User: The target is a predicted N-formylglutamate amidohydrolase from Roseobacteraceae, or possibly one domain of it.

Target sequence: MDAQGRAPFVISGEGGTAPVVLICEHASAYIPPELDGLGLSGEAQRSHIAWDIGALDMATRLSARMGAPLISGQISRLVYDCNRPFEASDSIPEQSEVYAVPGNRGLSAADRKARFDSIHTPFHNAVSAVIDRQSALTGGQVAVITLHSFTPIYHGNKRALELGFLYHESGDLAQAATAIEAERGLMKAAVNAPYSASDGVTYSLHKHGEARGLQSVMVEVRNDLIDTYPKAQSMADHLAQTLAAAMAQVTQRGAA

Starting minibinder: MSGGPINPEQVAFLEDELDEVLVKIAAARRHMAEHGATEFDERTLRNFLSVEDVYRRLLARGR

A model of the two together, with the target as the first chain:
Amino acid sequence: MDAQGRAPFVISGEGGTAPVVLICEHASAYIPPELDGLGLSGEAQRSHIAWDIGALDMATRLSARMGAPLISGQISRLVYDCNRPFEASDSIPEQSEVYAVPGNRGLSAADRKARFDSIHTPFHNAVSAVIDRQSALTGGQVAVITLHSFTPIYHGNKRALELGFLYHESGDLAQAATAIEAERGLMKAAVNAPYSASDGVTYSLHKHGEARGLQSVMVEVRNDLIDTYPKAQSMADHLAQTLAAAMAQVTQRGAA
Amino acid sequence: MSGGPINPEQVAFLEDELDEVLVKIAAARRHMAEHGATEFDERTLRNFLSVEDVYRRLLARGR
Repeated sequence: MDAQGRAPFVISGEGGTAPVVLICEHASAYIPPELDGLGLSGEAQRSHIAWDIGALDMATRLSARMGAPLISGQISRLVYDCNRPFEASDSIPEQSEVYAVPGNRGLSAADRKARFDSIHTPFHNAVSAVIDRQSALTGGQVAVITLHSFTPIYHGNKRALELGFLYHESGDLAQAATAIEAERGLMKAAVNAPYSASDGVTYSLHKHGEARGLQSVMVEVRNDLIDTYPKAQSMADHLAQTLAAAMAQVTQRGAA
Repeated sequence: MSGGPINPEQVAFLEDELDEVLVKIAAARRHMAEHGATEFDERTLRNFLSVEDVYRRLLARGR
């Protein structure tokens, strides 16, 4: 896998005491050099198929604003998508949107297992450990928020959607955030869009949130809205307000 | 920000999103009627119906 010792994750904001843990699985476009770019052009390696453009910059600012730890991925989703179970055919994709990924063709079961063991396992162990630590600090009520970006044009279709709030089966936080955005009126926001759990995109959210009985939401931002550092910071400041209000509403509803 | 009216531009957007989810609901119901429902199919339909409910409640506030 990565013979140069790059960890599959980074933890930042660890001193934060908020009852929130942030996860950004698709934070990096890095492909270990021994994989020879997976047979992709340099342009493809830097494109939205390799990572969630702008998501790490946004997540880093959001972590600071919320006082919450962030676990971010350091290996491209094209090498191993941490937001998929081992069994998923697209955990190591041979095709992404319009791009073939030649370096992923013909992998043996041993090669697939090696990528799982070196990327997926340590990433999710780190997420679990941070959630455990944050839960101990805060008395057990930790919200799990995953942070992603999506392309404005997908299979030739323009997307008017700017913000998506997704859930696996437990939608309290996602629905509250969507309602707050509708009231704020600054962003075109929707629930379970542009994707839903039926698209197989909620693995981490279920594994780390719903399976633990925690409130959780997956945030999808259209990447042209965060493709520069100032834009990513502005969006993070916007989301900090919506997510804080949403968490407060969910807490109030639970108390009633 | 509890229960206030929604922005008019968001109303038009949510109406389009509601139309899209209604198409997905109809397609899911046809599939289950023709092939029998798996647990995955039922969860998928339940999620679409939940989304429909969210949009209808929001749109009612904006009208």

Expert: Every structure and outcome here reflects a computer model's view of the interface, not a laboratory measurement.

User: What is the predicted verdict on the binder substitution Gly4→Lys: a help, a hindrance or neither?

Expert: A help. This loop position only grazes the target's Glu183, before and after, so contacts don't explain the gain. Replacing glycine may make the loop less floppy. This variant becomes the parent, the best design so far, on which further substitutions are made.

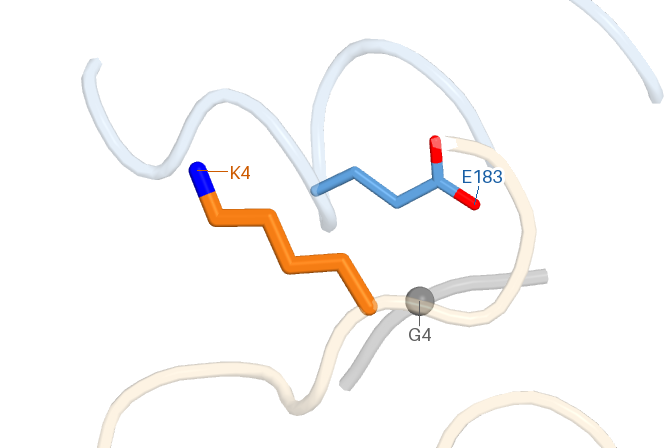
Gly4→Lys near the target's Glu183, with old side chains in gray, new ones in orange and target residues in blue. The close-ups each come from a single predicted structure, whose polar contacts are dashed; the description keeps to bonds found in a majority of the models.

User: True or false: the Leu14→Phe variant is predicted to bind less tightly than the parent.

Expert: False; predicted binding is roughly equal. Leu14, in the binder's first helix, brushes the target's Ala182 and Ala189. Phenylalanine rests against Thr178 and Ala182, so there seems to be room for a ring but little reward for it. Leucine stays.

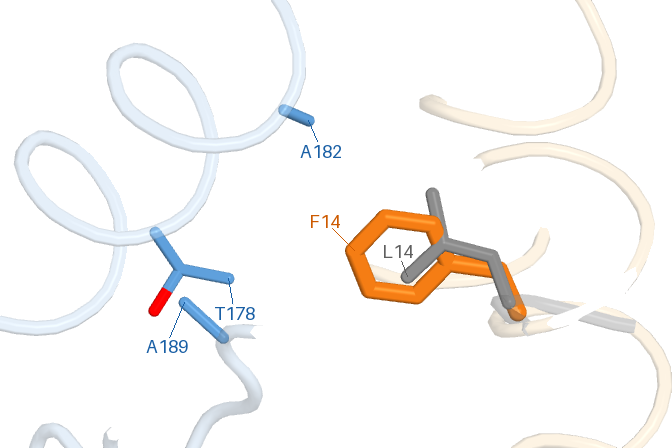
Leu14→Phe with the target's Thr178, Ala182 and Ala189.

User: Does Ile6→Gly favor or disfavor binding in the model?

Expert: It strongly disfavors it. Ile6, in the binder's opening loop, lies against the target's Ala182. Glycine makes a backbone hydrogen bond there instead, but has no side chain to pack, which probably loosens the fit. The binder's Asn47 also loses its hydrogen bond to the target's His168 backbone, and Arg61 its salt bridge to Glu183. Isoleucine stays.

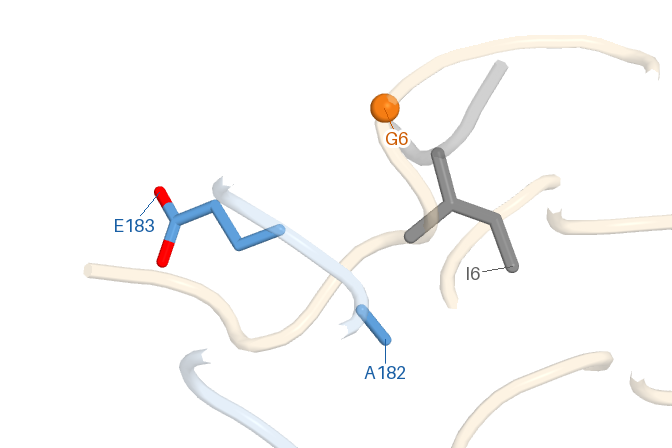
Ile6→Gly with the target's Ala182 and Glu183.

User: Is predicted binding enhanced by Val51→Thr?

Expert: Yes, enhanced. Val51, in the second helix, sits against the target's Val191 and Asn192. Threonine is similar in shape but carries a hydroxyl, and it hydrogen-bonds to Asn192, a plausible source of the gain.

The binder's Asn47 also bonds to Asn192 now, while Val54 and Tyr55 gain packing against the target's Val191 and Ala190, respectively. Although binder Ser50 loses its bond to Gln175, this is the new parent.

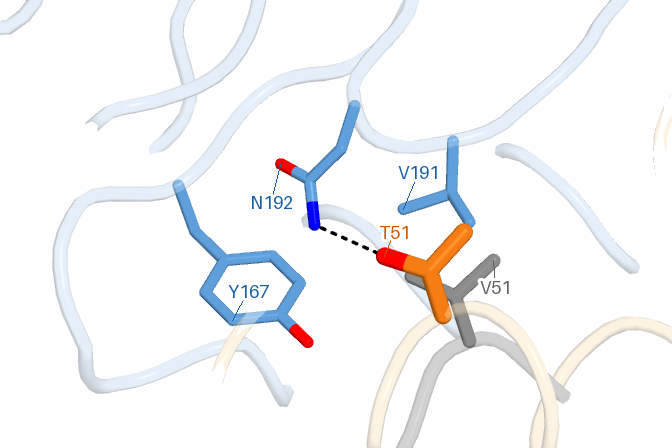
Val51→Thr with the target's Tyr167, Val191 and Asn192.

User: Do Gly3→Tyr and Arg61→Gln together improve predicted binding?

Expert: No, it gets worse. In the binder, loop residue Gly3 grazes the target's Glu183, and Arg61, in the second helix, forms a salt bridge with it. Neither replacement holds a steady contact, and binder Asn7 lets go of the target's Ala182 and Gly185. Losing the charge pair is a plausible cause, but the substitutions come together, so neither can be singled out. Both are dropped.

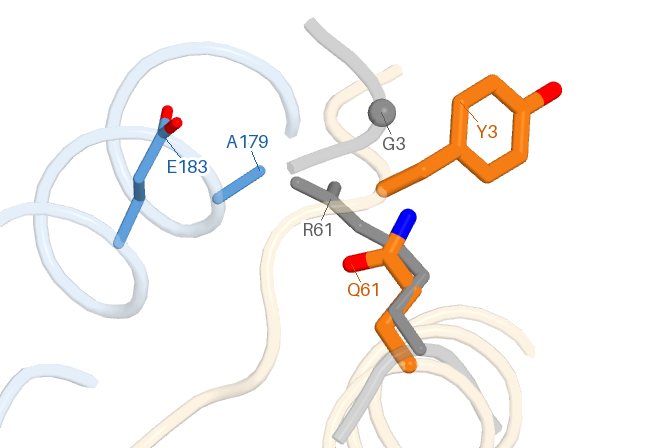
Gly3→Tyr and Arg61→Gln with the target's Ala179 and Glu183.

User: What is the model's verdict on Thr51→His?

Expert: A major hindrance. Histidine gives up threonine's hydrogen bond to the target's Asn192, bonds to Tyr167 instead, and presses against Tyr167, Val191 and Asn192. Far away, the binder's Lys4 loses the packing it has in the parent against Glu183, and Asn7 loses its bond to Ala182. The ring may be too bulky for a site that suits valine and threonine, disturbing how the binder sits. Threonine stays.

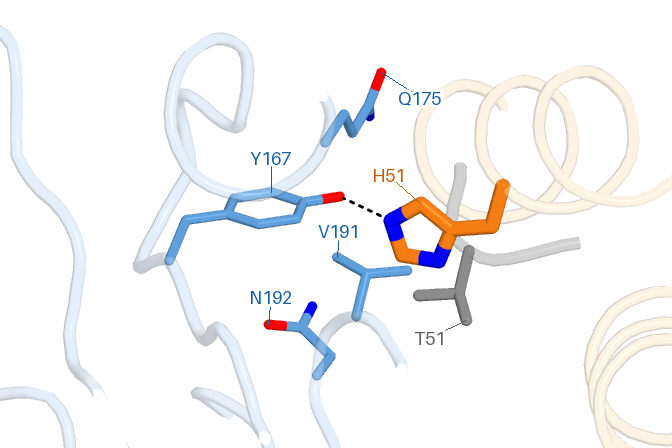
Thr51→His with the target's Tyr167, Gln175, Val191 and Asn192.

User: True or false: Leu14→Gln is expected to bind less tightly than the parent.

Expert: True. Glutamine replaces leucine's light touch on the target's Ala182 and Ala189 with a hydrogen bond to the Ala189 backbone, while binder Asn7 loses its contacts with Ala182 and Gly185. Since phenylalanine is tolerated here, the position seems to prefer a nonpolar side chain to an added hydrogen bond. The parent stands.

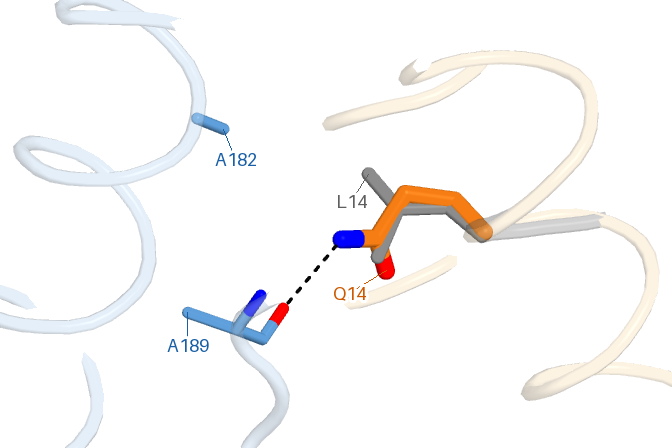
Leu14→Gln with the target's Ala182 and Ala189.

User: Does Leu14→Gly favor or disfavor predicted binding?

Expert: It disfavors it. Glycine has no steady contact, and the binder shifts on the target. Its Phe40 and Asn47 gain contacts around the target's Tyr167 and Glu169, but Lys4, Ile6 and Asn7 lose theirs with Ala182 and Glu183. Leucine may support the binder's own shape more than its slight contact suggests, and glycine also tends to destabilize helices. Leucine is kept.

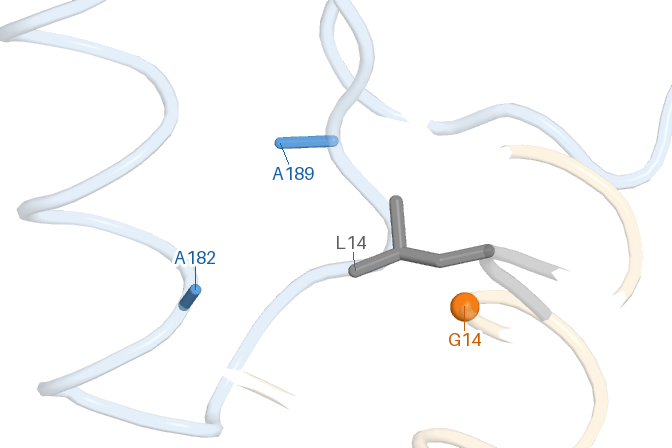
Leu14→Gly with the target's Ala182 and Ala189.

User: Is binding enhanced by Val23→Ala in the model?

Expert: No, it is essentially unaltered. Neither residue makes a steady target contact from this spot in the first helix, which probably explains the indifference. Valine stays.

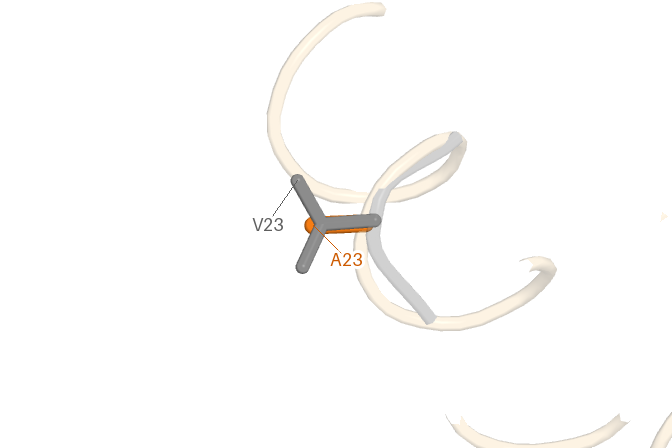
Val23→Ala, with no target residue close enough to be drawn.

User: Does Ile6→Phe make the binder bind better, as predicted?

Expert: No, about the same. Phenylalanine keeps isoleucine's packing against the target's Ala182 and reaches Glu183 too. Elsewhere, the binder's Ser50, Val54 and Leu58 gain contacts while Asn7 and Phe40 lose some. Given the glycine result, a substantial nonpolar side chain seems to matter more than its exact shape. The parent keeps isoleucine.

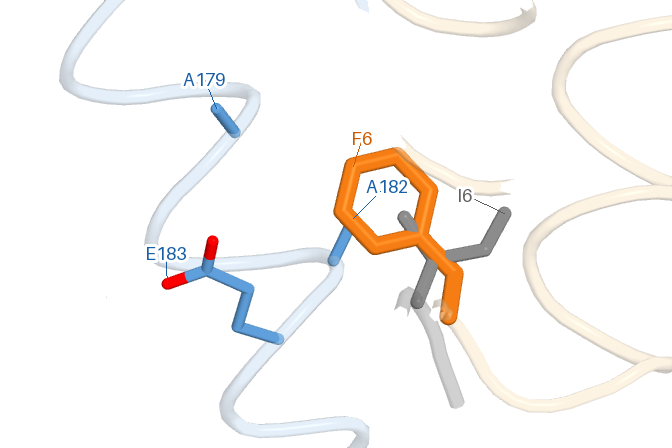
Ile6→Phe with the target's Ala179, Ala182 and Glu183.

User: Is Lys4→Arg a predicted help, a hindrance or neither?

Expert: Neither, really. Arginine lies against the target's Glu183 as lysine does, and adds a salt bridge. A charge pair on a flexible loop may do little to offset the cost of ordering it and displacing water. Lysine stays.

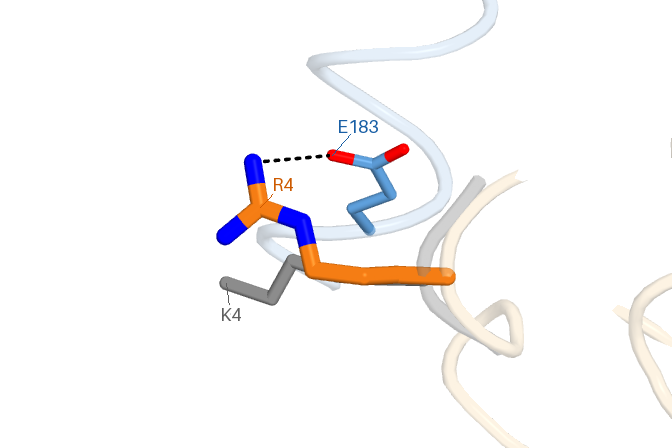
Lys4→Arg with the target's Glu183.

User: True or false: the variant with Gln10→Asp and Leu14→Arg has weaker predicted binding than the parent.

Expert: True, far weaker. Gln10, in the first helix, nestles against the target's Ala182 and Gly185 and hydrogen-bonds to the Met187 backbone. The shorter aspartate loses all that and only skims Lys188. Arg14 bonds to the target's Ala189 backbone, as glutamine does, and the binder's Lys4, Ile6 and Asn7 lose contacts. Charges may be poorly suited to this partly nonpolar patch, but the damage can't be divided between the substitutions. Neither is kept.

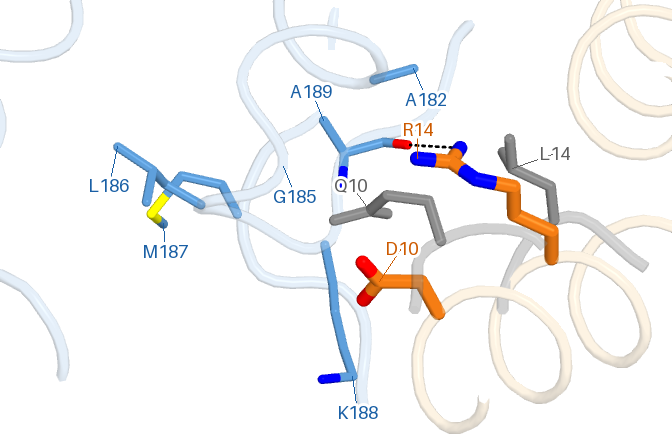
Gln10→Asp and Leu14→Arg with the target's Ala182, Gly185, Met187, Lys188 and Ala189.

User: Does the model have Lys4→Asn favoring or disfavoring binding?

Expert: Neither, it seems. Asparagine rests against the target's Glu183 just as lysine does. With lysine, arginine and asparagine all comparable, positive charge looks unnecessary, and the earlier gain may come simply from replacing glycine. Lysine remains.

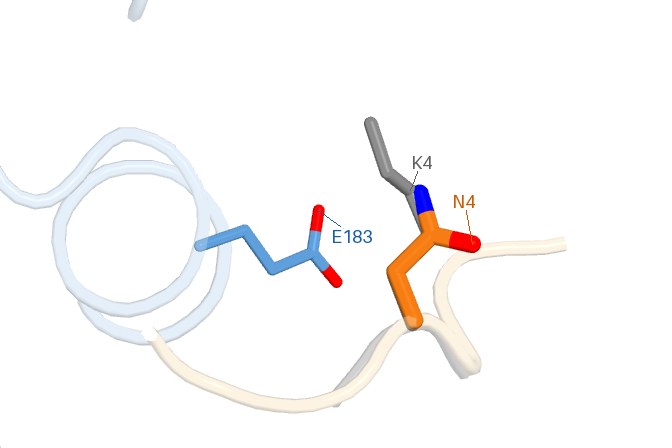
Lys4→Asn with the target's Glu183.

User: Is expected binding enhanced by Phe13→Leu?

Expert: No, diminished. From the first helix, Phe13 spreads across the target's Ala160, Leu161, Lys188, Ala189 and Ala190. Leucine keeps the rest but no longer reaches Ala190, and the binder's Asn7 and Gln10 rearrange their contacts. The broad ring probably covers this largely nonpolar surface better, so it stays.

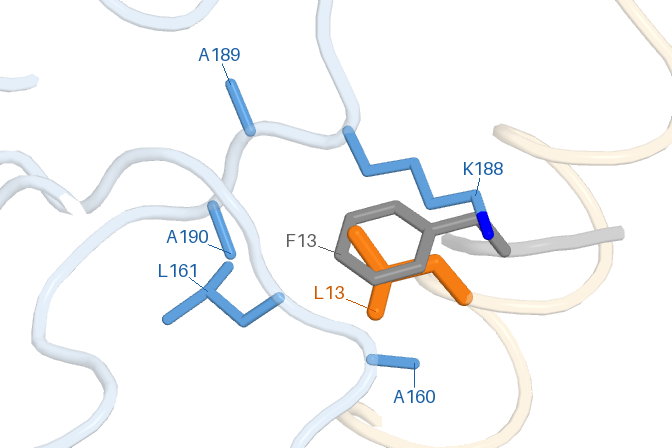
Phe13→Leu with the target's Ala160, Leu161, Lys188, Ala189 and Ala190.

User: Does Gln10→Leu raise predicted binding?

Expert: No, it stays about the same. Leucine gives up the contact with the target's Ala182 and the hydrogen bond to Met187, but packs against Gly185 and Lys188, while binder Asn7 gains a bond to the Gly185 backbone. These changes may offset one another, and glutamine's hydrogen bond appears replaceable. The parent keeps glutamine.

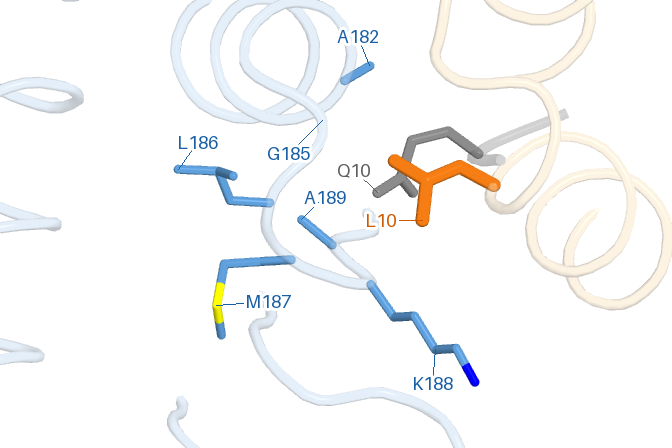
Gln10→Leu with the target's Ala182, Gly185, Met187, Lys188 and Ala189.

User: What is the predicted verdict on Glu17→Met?

Expert: A help. Both residues reach from the first helix to the target's Ala190, so the partner is unchanged. An uncharged, greasy side chain probably suits alanine's methyl group better than a carboxylate that needs water. The binder's Asn7 loses its contacts with the target's Ala182 and Gly185 here too, so those appear dispensable. This variant becomes the parent.

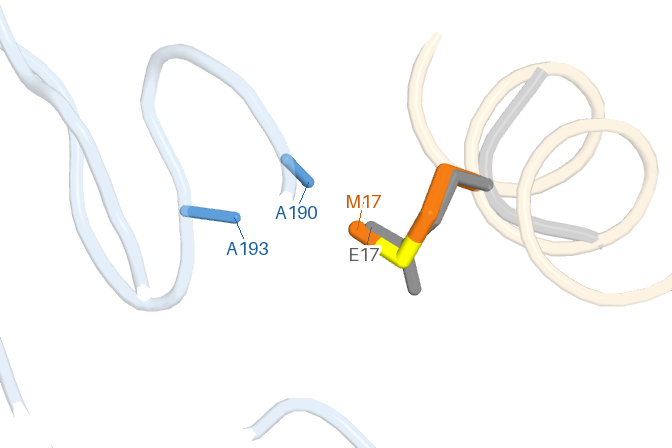
Glu17→Met with the target's Ala190 and Ala193.

User: True or false: Asn47→Gln with Ser50→Glu is modelled to bind less tightly than the parent.

Expert: False; the prediction is tighter binding. Both sit in the second helix. Asn47 hydrogen-bonds to the target's Asn192 and the His168 backbone. The longer glutamine bonds to the backbones of Tyr167, His168 and Ala197, and packs against Tyr167 and Asn192. Glu50 retains serine's hydrogen bond to Tyr167, and binder Leu58 gains contact with the target's Ala182.

Glutamine's reach is an attractive explanation, but neither substitution appears alone, so the credit belongs to the pair. Both are carried forward.

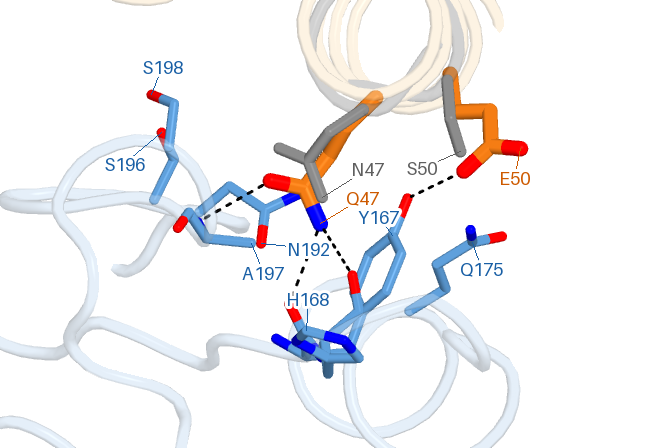
Asn47→Gln and Ser50→Glu with the target's Tyr167, His168, Asn192 and Ala197.

User: Does Phe40→Ala favor or disfavor predicted binding?

Expert: Neither, it seems. Phe40, in the second helix, leans on the target's Ser198, whereas alanine makes no steady contact. A ring against a small polar residue apparently contributes little. The parent keeps phenylalanine.

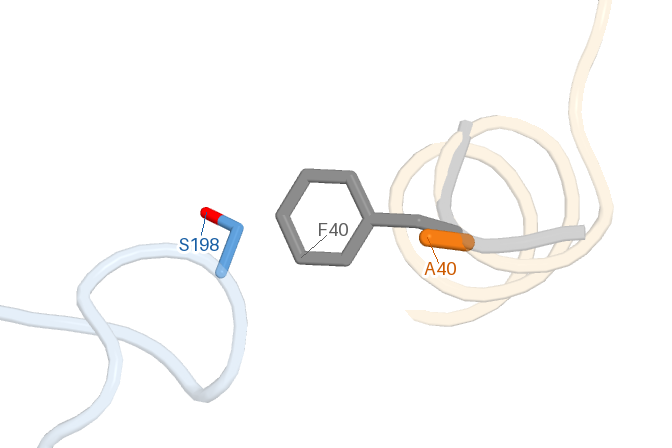
Phe40→Ala with the target's Ser198.

User: Which design is best overall, and what does this target want from a binder?

Expert: The best carries Gly4→Lys, Glu17→Met, Asn47→Gln, Ser50→Glu and Val51→Thr. It is predicted to bind far better than the starting design, with a confidently modelled interface.

Final sequence: MSGKPINPEQVAFLEDMLDEVLVKIAAARRHMAEHGATEFDERTLRQFLETEDVYRRLLARGR

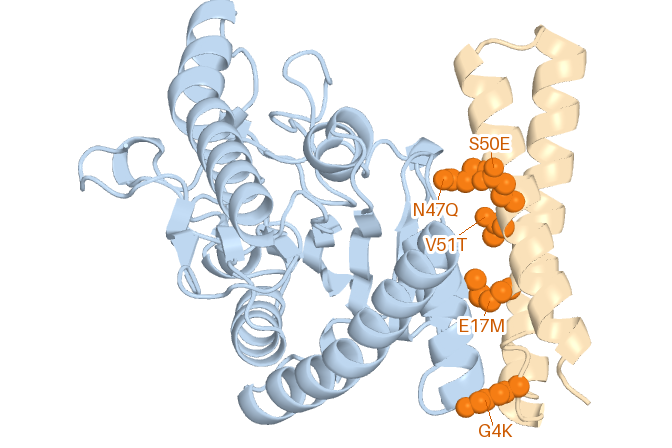
The final complex, with the target in pale blue, the binder in pale orange and the side chains that differ from the start as orange spheres.

The predictions favor nonpolar side chains from the binder's opening loop and first helix: isoleucine or phenylalanine at 6 against the target's Ala182, phenylalanine at 13 across Leu161 and Lys188 to Ala190, leucine or phenylalanine at 14, and methionine at 17 on Ala190. Position 10 accepts glutamine or leucine, and position 4 does better with lysine than glycine, though arginine and asparagine serve equally well.

On the second helix, they favor well-fitted polar groups: a compact threonine at 51 bonding to the target's Asn192, and the Gln47 and Glu50 pair around its Tyr167. The binder's Val54, Tyr55 and Leu58 add packing, and Arg43 and Arg61 pair with the target's Glu169 and Glu183, though none of these is varied alone. Binder positions 23 and 40 tolerate alanine.

The predictions argue against glycine at 6 or 14, glutamine at 14, leucine at 13 and histidine at 51, as well as Asp10 combined with Arg14 and Tyr3 combined with Gln61. They favor side chains whose size and polarity match the local surface, since an extra hydrogen bond or salt bridge often brings no predicted gain.